Client: The target is 5-formyltetrahydrofolate cyclo-ligase from Bacteroidota.

Target sequence: MLEKLEQHPKFASARTVLLYYSLDDEVQTHDFVEKWHRQKTVLLPVVKGDELELRIYTGRQNLKIGEAYHIEEPTGEAFTAYEKIDLAIIPGVSFDARGNRLGRGKGYYDKLLPLLHSYNIGICYNFQINEKLPVEPFDRRMDEVWTENGILK

Starting minibinder sequence: SRRRERLIERAEAQVRGFALYRANGYLSRERLFERIEELAEVVGDEEVMEELIRRAFAEVGDLVEESEEEVVERVREFFRRLR

Folding the sequences together gives this model.
Amino acid sequence: MLEKLEQHPKFASARTVLLYYSLDDEVQTHDFVEKWHRQKTVLLPVVKGDELELRIYTGRQNLKIGEAYHIEEPTGEAFTAYEKIDLAIIPGVSFDARGNRLGRGKGYYDKLLPLLHSYNIGICYNFQINEKLPVEPFDRRMDEVWTENGILK
Amino acid sequence: SRRRERLIERAEAQVRGFALYRANGYLSRERLFERIEELAEVVGDEEVMEELIRRAFAEVGDLVEESEEEVVERVREFFRRLR
């Protein structure tokens, strides 16, 4: 899945990308993050209270165990130039063919996505695709949705 | 209310998602219960959570080793700990 994403025109041309540092129950990203951080500005989200703060990933030696989900997080200062983010790779519990996304229920990405100007690609396994997800007014749709079986949107 | 109905529909889809992850071997039994409890905390209503689980398991319950009753009991235990 991610190997094919490398060939996407929007990824190839992107200078600043938002990725995520995968949990056990997400499409795995650790090797992808490590591969690309030397060639692009790679941002990872960090939970701060009820919001996500973005930070630049600079290598595994600069990660620490975070409070939320007990996962590794980049250290450093917040990246707030959201308009400079070219592409974002977004996890979720479910997506549909229209690009609607369902998260784990904490609302982190729901608060972040409206701030982004990036091209947003949702990635998940095929079994996470639902026929129709409930939507709220002004919910931000993904521009594309990818699974191991190909591009759904 | 329509807002409450949409919350219920979203949470039901989340429970289905967790169950499907479990069924496909990507989520352990303990992790499944953790995800359900995290959602229960967000939903904040024991009766609503039990209904969501029943609705989700009516659709995908055959796919998982854990029974609807098992998951409901875990939610009840979660809410008892909060009291």

Consultant: All structures here, and all verdicts on whether an edit strengthens, weakens or maintains binding, are computed rather than measured.

Client: The first trial is N24I. The binder's Asn24, at the end of helix 1, rests against the target's Phe127. What does isoleucine do there?

Consultant: The edit is predicted to be deleterious. The variant has no reliable bound arrangement, so its contacts cannot explain why. The starting design remains the parent sequence, meaning the best so far and the one that receives the next edit.

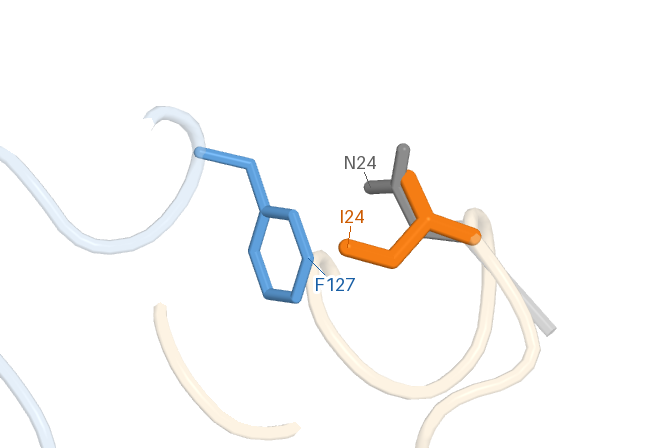
N24I is laid onto the earlier design's pose beside the target's Phe127, with the old side chain gray, the new one orange and target residues blue. In every panel, a dashed line is a polar contact in that particular model; the description keeps to bonds found in a majority of the models.

Client: What about Q14I? In helix 1, Gln14 touches the target's Leu102 and hydrogen-bonds to the backbone of its Gly103.

Consultant: Predicted affinity rises, and Q14I enters the parent sequence. Ile14 gives up the hydrogen bond but lies against both Leu102 and Arg104 of the target, while the binder's Arg35 stops packing against Arg104. A compact hydrocarbon probably suits the surface formed by a leucine and the nonpolar stem of an arginine.

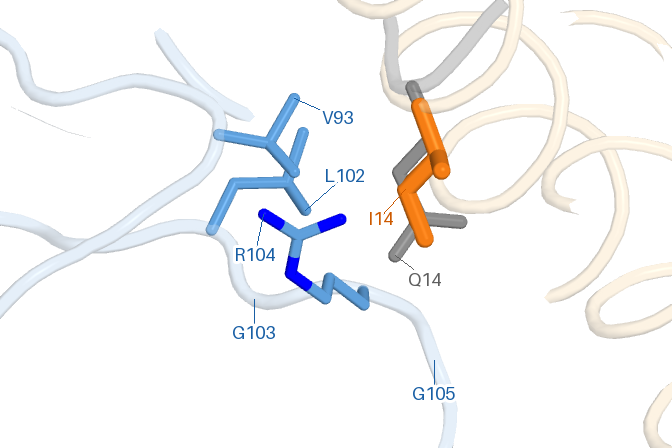
Q14I is shown with the target's Val93, Leu102, Gly103, Arg104 and Gly105.

Client: In helix 2, Arg35 forms a salt bridge with the target's Asp25 and sits near its Arg104, another positive charge. How does R35Y fare?

Consultant: It is computed to be favorable and is carried forward. Tyr35 hydrogen-bonds to Asp25 and packs against both target residues, so the likely gain is relief of charge repulsion while Asp25 keeps a polar partner. Elsewhere, the binder's Tyr26 now meets Asp25, and its Glu38 forms a salt bridge with Arg104 and touches the target's Lys106. Two links disappear: the hydrogen bond from binder Tyr21 to the Asp25 backbone, and the salt bridge from binder Arg31 to target Asp24.

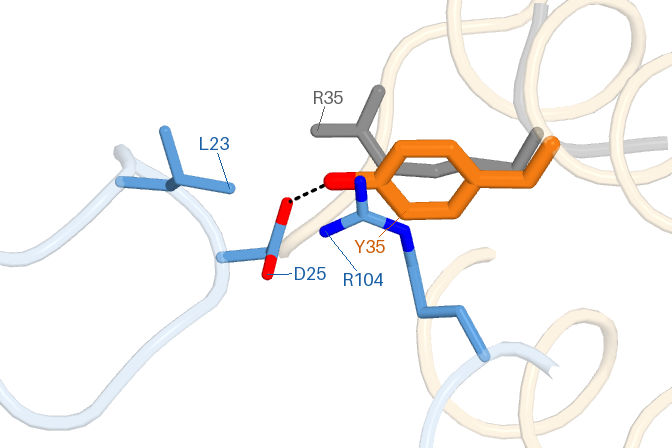
R35Y is shown with the target's Leu23, Asp25 and Arg104.

Client: N24T puts a small polar residue in place of Asn24, which leans on the target's Phe127. What follows?

Consultant: Predicted affinity falls sharply, and the model cannot place the binder with confidence. Threonine, like isoleucine, branches next to the backbone and may fit this helix end poorly, though no contacts are available to support that idea.

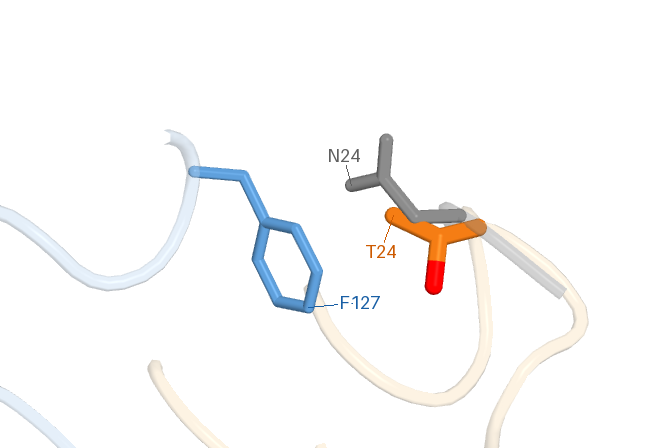
N24T appears beside the target's Phe127.

Client: And N24F, which offers an aromatic ring at the same contact with the target's Phe127?

Consultant: The predicted effect is negative. Phe24 still touches Phe127, so the contacts leave the loss unexplained. Reaching that ring is apparently not all that matters here.

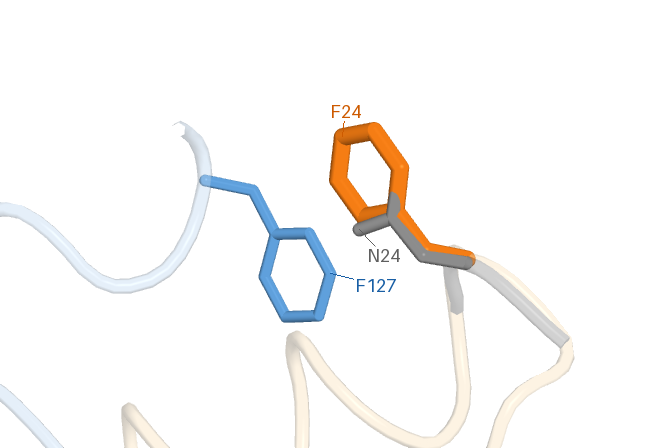
N24F appears beside the target's Phe127.

Client: Y35T replaces the tyrosine that hydrogen-bonds to the target's Asp25 and lies against both it and Arg104. What is the outcome?

Consultant: This edit is computed to be strongly unfavorable. Thr35 only grazes Arg104 and seems too short to span the two target residues. The binder's Glu38 also loses its contacts with target Arg104 and Lys106, binder Glu9 leaves target Pro134, and binder Arg31 ends up near the like charge of Arg104.

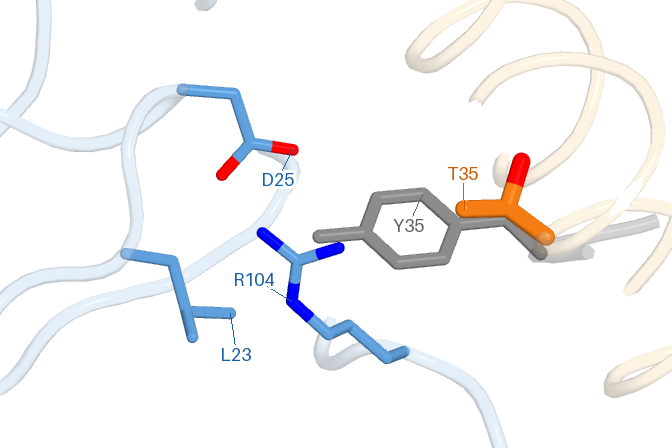
Y35T is drawn with the target's Leu23, Asp25 and Arg104.

Client: In the parent sequence, Arg10 of helix 1 packs against the target's Leu102 and Pro134 and forms a salt bridge with its Asp139. What happens with R10L?

Consultant: Predicted affinity decreases greatly, and no dependable complex emerges. Leucine can mimic arginine's nonpolar stem but not its charged tip, which suggests that the salt bridge matters.

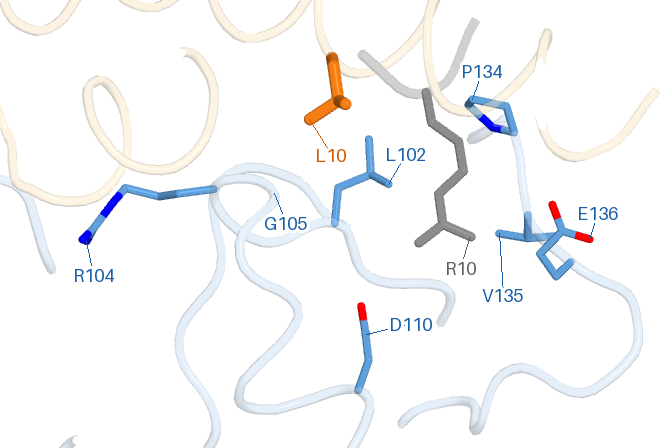
R10L is laid onto the earlier design's pose, near target residues including Leu102, Asp110, Pro134 and Glu136.

Client: R10Y puts a ring with a hydroxyl where that arginine meets the target's Leu102, Pro134 and Asp139. How does it compare with the parent sequence?

Consultant: It is predicted to be highly deleterious. Tyr10 touches the target's Pro134 and Glu136 and hydrogen-bonds to the Glu136 backbone, but no longer engages Leu102 or Asp139. Binder Glu9 loses target Pro134, and binder Glu38 loses its salt bridge with target Arg104. Both replacements point to a need for a long, positive side chain at position 10.

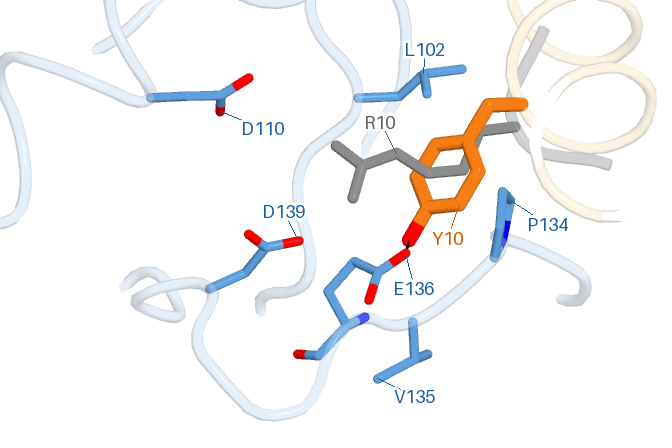
R10Y is shown with target residues including Leu102, Pro134, Glu136 and Asp139.

Client: Tyr26, in the loop after helix 1, lies against the target's Asp25, Tyr125 and Phe127. What does Y26R do?

Consultant: It is predicted to be neutral, so the parent sequence keeps tyrosine. Arg26 preserves that packing and adds hydrogen bonds to the target's Tyr125 and Asp24 backbone, while binder Glu38 touches and hydrogen-bonds to target Tyr69. The new bonds may merely repay the cost of taking polar groups out of water.

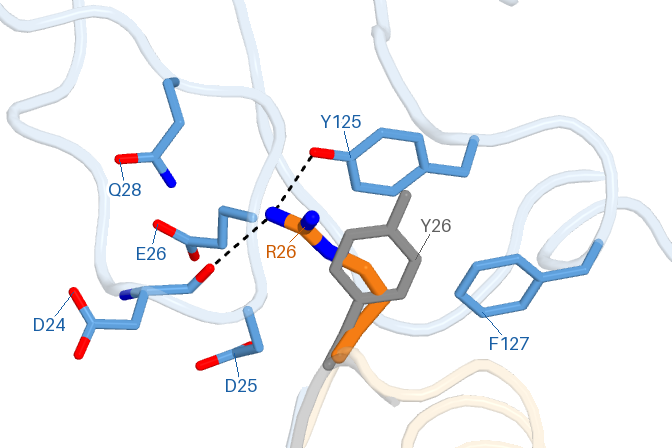
Y26R is shown with target residues including Asp24, Asp25, Tyr125 and Phe127.

Client: Y35Q swaps the tyrosine spanning the target's Asp25 and Arg104 for a flexible amide. How does that trial go?

Consultant: The predicted effect is strongly negative. Gln35 hydrogen-bonds to Arg104 but lacks the ring's packing and its bond to Asp25. In addition, binder Phe18 parts from target Val93, and the salt bridge from binder Glu38 to Arg104 breaks. Taken with threonine, this implies that hydrogen bonding alone cannot replace tyrosine's breadth and reach.

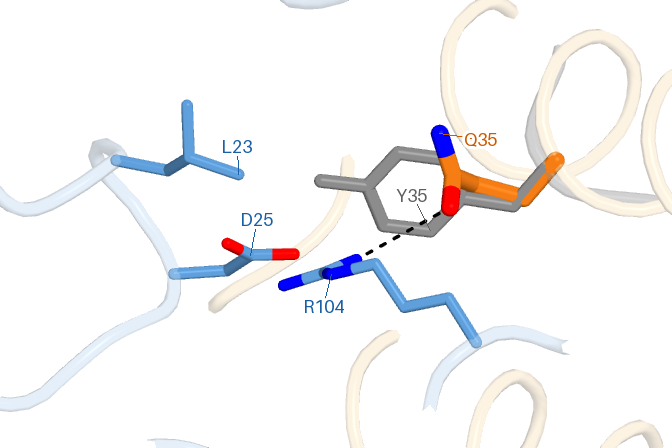
Y35Q is drawn with the target's Leu23, Asp25 and Arg104.

Client: Returning to Asn24 and its contact with the target's Phe127, what about N24L?

Consultant: Predicted affinity falls steeply, with no trustworthy placement of the binder. Leucine does not branch next to the backbone, so such branching cannot explain all the results here. Asparagine may instead support the turn out of helix 1 in a way that none of these replacements does.

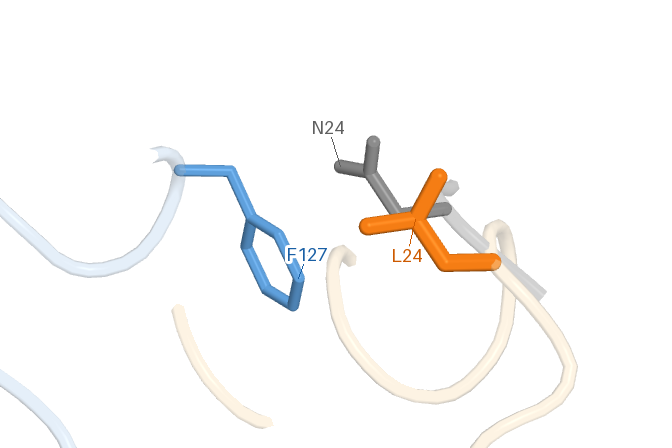
N24L appears beside the target's Phe127.

Client: E9A trims Glu9, a helix 1 residue touching the target's Pro134. Does it matter?

Consultant: Predicted affinity is essentially unchanged, and the edit is not kept. Ala9 still reaches Pro134, and the binder's Arg6 gains packing against the target's Glu136. The glutamate's charge therefore seems dispensable.

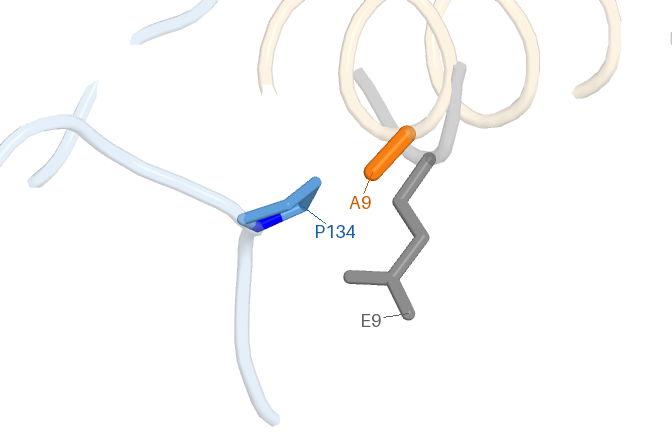
E9A appears beside the target's Pro134.

Client: The binder's loop residue Leu27 rests on the target's Asp25. What is the verdict on L27T?

Consultant: It is computed to be very unfavorable. Thr27 hardly reaches Asp25. Even a charged residue has carbon atoms to pack against, and leucine's longer side chain probably covers them better.

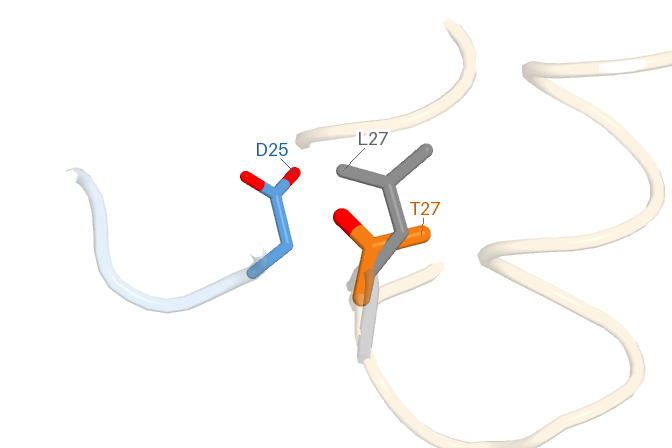
L27T appears beside the target's Asp25.

Client: F18Q changes Phe18 in helix 1, which sits against the target's Val93 and Arg104. What results?

Consultant: There is a large decrease in predicted affinity. Gln18 makes only glancing contact with either residue. Other contacts appear: binder Arg10 hydrogen-bonds to the target's Pro134 backbone, binder Tyr21 meets target Tyr125, and binder Glu38 hydrogen-bonds to target Tyr69. They apparently cannot make up for the ring's broad hydrophobic face.

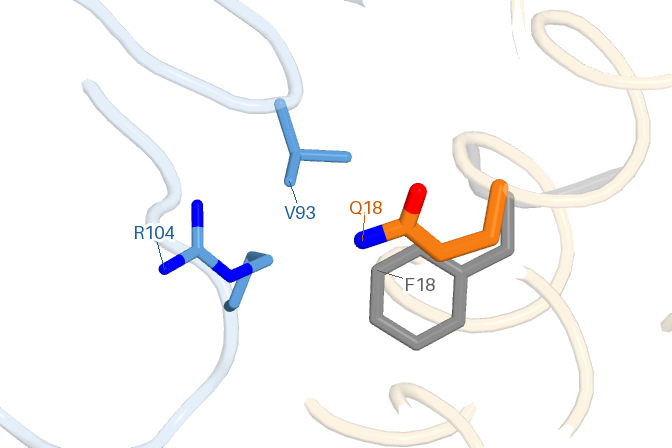
F18Q is shown with the target's Val93 and Arg104.

Client: In helix 2, Glu38 has a salt bridge to the target's Arg104 and touches its Lys106. How about E38T?

Consultant: That edit is predicted to be severely deleterious, and the bound arrangement becomes uncertain. A short, uncharged threonine presumably cannot complement this positive stretch of the target as glutamate does.

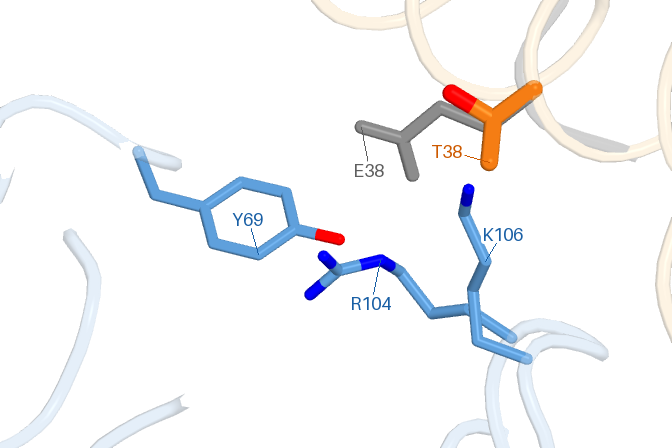
E38T is laid onto the earlier design's pose, with the target's Tyr69, Arg104 and Lys106.

Client: Tyr21 in helix 1 contacts the target's Asp25, Val93, Phe127 and Gln128, with a hydrogen bond to Gln128. What does Y21M bring?

Consultant: Predicted affinity increases greatly, and Y21M joins Q14I and R35Y in the parent sequence. Met21 keeps the packing against Asp25, Val93 and Phe127 but lets go of Gln128, and a salt bridge from binder Glu41 to target Lys106 also goes. Those losses do not explain the gain. Perhaps flexible methionine fits this largely nonpolar site with less strain than a rigid ring bearing a hydroxyl.

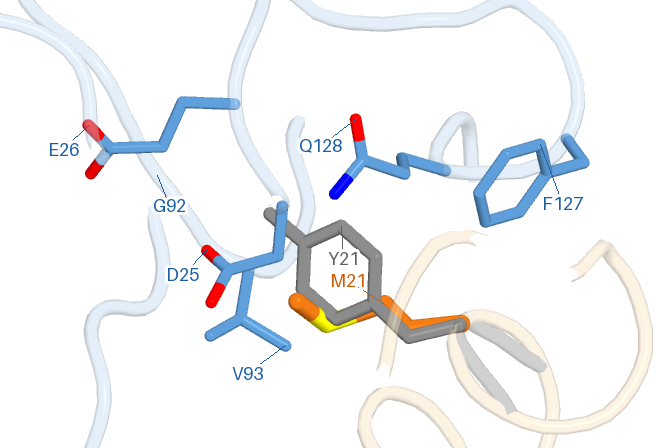
Y21M is shown with target residues including Asp25, Val93, Phe127 and Gln128.

Client: I14W enlarges the side chain lying on the target's Leu102 and Arg104. What is the prediction?

Consultant: The predicted effect is negative and large, and the model settles on no convincing complex. Since isoleucine outranks both glutamine and tryptophan, the site seems to prefer a nonpolar residue of modest size.

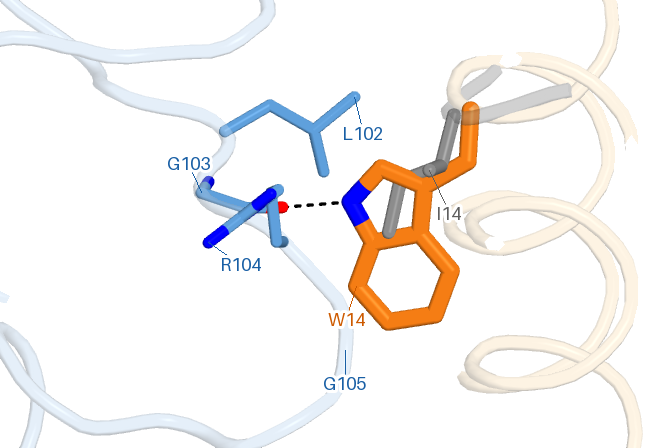
I14W is drawn with the target's Leu102, Gly103, Arg104 and Gly105.

Client: And Y26W, where the loop's tyrosine touches the target's Asp25, Tyr125 and Phe127?

Consultant: It is computed to be unfavorable. Trp26 stays against the two aromatic residues but loses Asp25, and binder Glu9 separates from target Pro134. The larger ring may be unable to reach Asp25 and the aromatic pair at once.

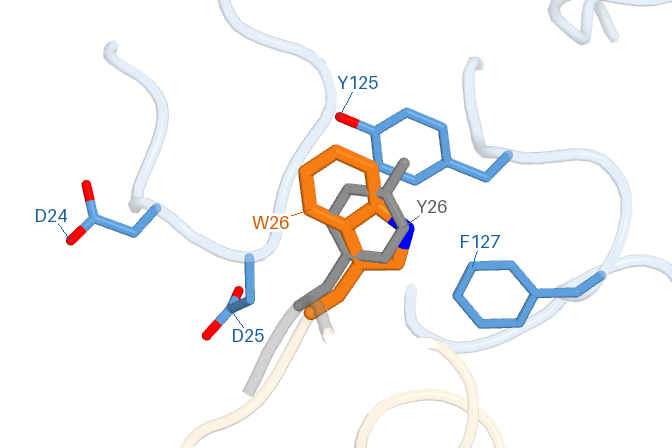
Y26W is drawn with the target's Asp24, Asp25, Tyr125 and Phe127.

Client: Y26P puts proline at that same meeting point with the target's Asp25, Tyr125 and Phe127. What happens?

Consultant: Predicted affinity holds about steady, and the parent sequence stays as it is. Pro26 touches Asp25 and Phe127 but not Tyr125, and the binder's Leu20 comes away from Phe127. Tyrosine, arginine and proline all reach Asp25 whereas tryptophan does not, so that contact may count for more than an aromatic side chain.

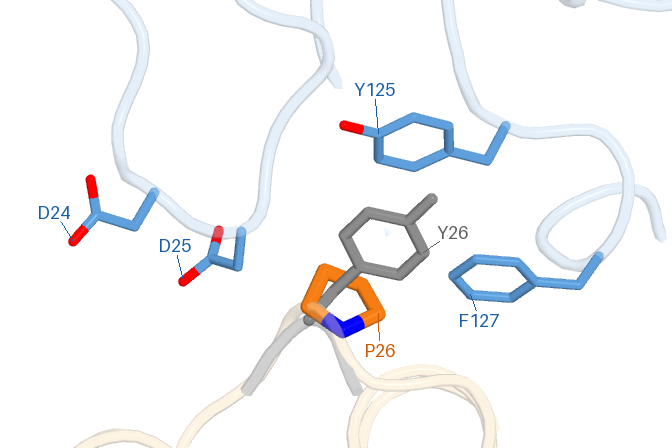
Y26P is drawn with the target's Asp24, Asp25, Tyr125 and Phe127.

Client: Which design ranks highest overall?

Consultant: The one carrying Q14I, Y21M and R35Y. Its predicted affinity is far above that of the start, and its interface is modelled with confidence, although whether it really binds is unknown.

Final sequence: SRRRERLIERAEAIVRGFALMRANGYLSRERLFEYIEELAEVVGDEEVMEELIRRAFAEVGDLVEESEEEVVERVREFFRRLR

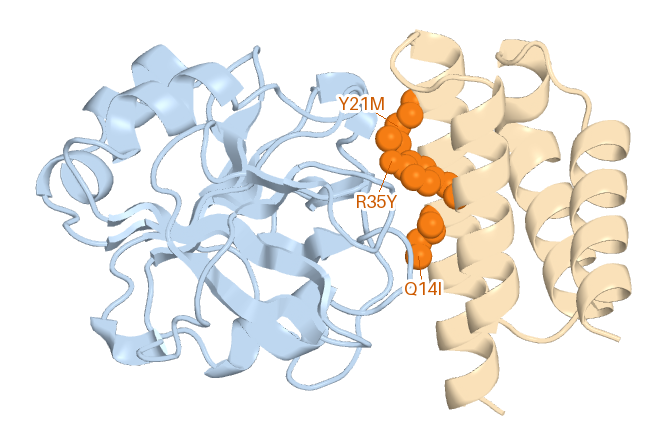
The whole final complex is shown with the target pale blue, the binder pale orange and the side chains changed by Q14I, Y21M and R35Y as orange spheres.

Client: What does this target want from a binder, then?

Consultant: Along helix 1, the predictions favor well-fitted hydrophobic side chains: compact Ile14 against the target's Leu102 and Arg104, aromatic Phe18 against its Val93 and Arg104, and flexible Met21 among its Asp25, Val93 and Phe127. In the binder's loop, Leu27 adds cover for the target's Asp25.

Around that core, they favor matched charges and polar partners. The binder's Arg10 pairs with target Asp139, its Glu38 pairs with target Arg104, and its Tyr35 spans target Asp25 and Arg104 without repelling either. The binder's Asn24, beside target Phe127, is preferred to every replacement tried, for reasons that remain uncertain. There is more freedom at binder position 9, which accepts alanine, and at 26, which accepts arginine or proline.

The predictions argue against tryptophan at binder positions 14 and 26, smaller polar residues at 18, 27 and 35, a positive charge at 35, and removal of the charge at 10 or 38. They also caution against choosing a side chain for hydrogen bonds alone, since the favored residues at 14 and 21 each give one up.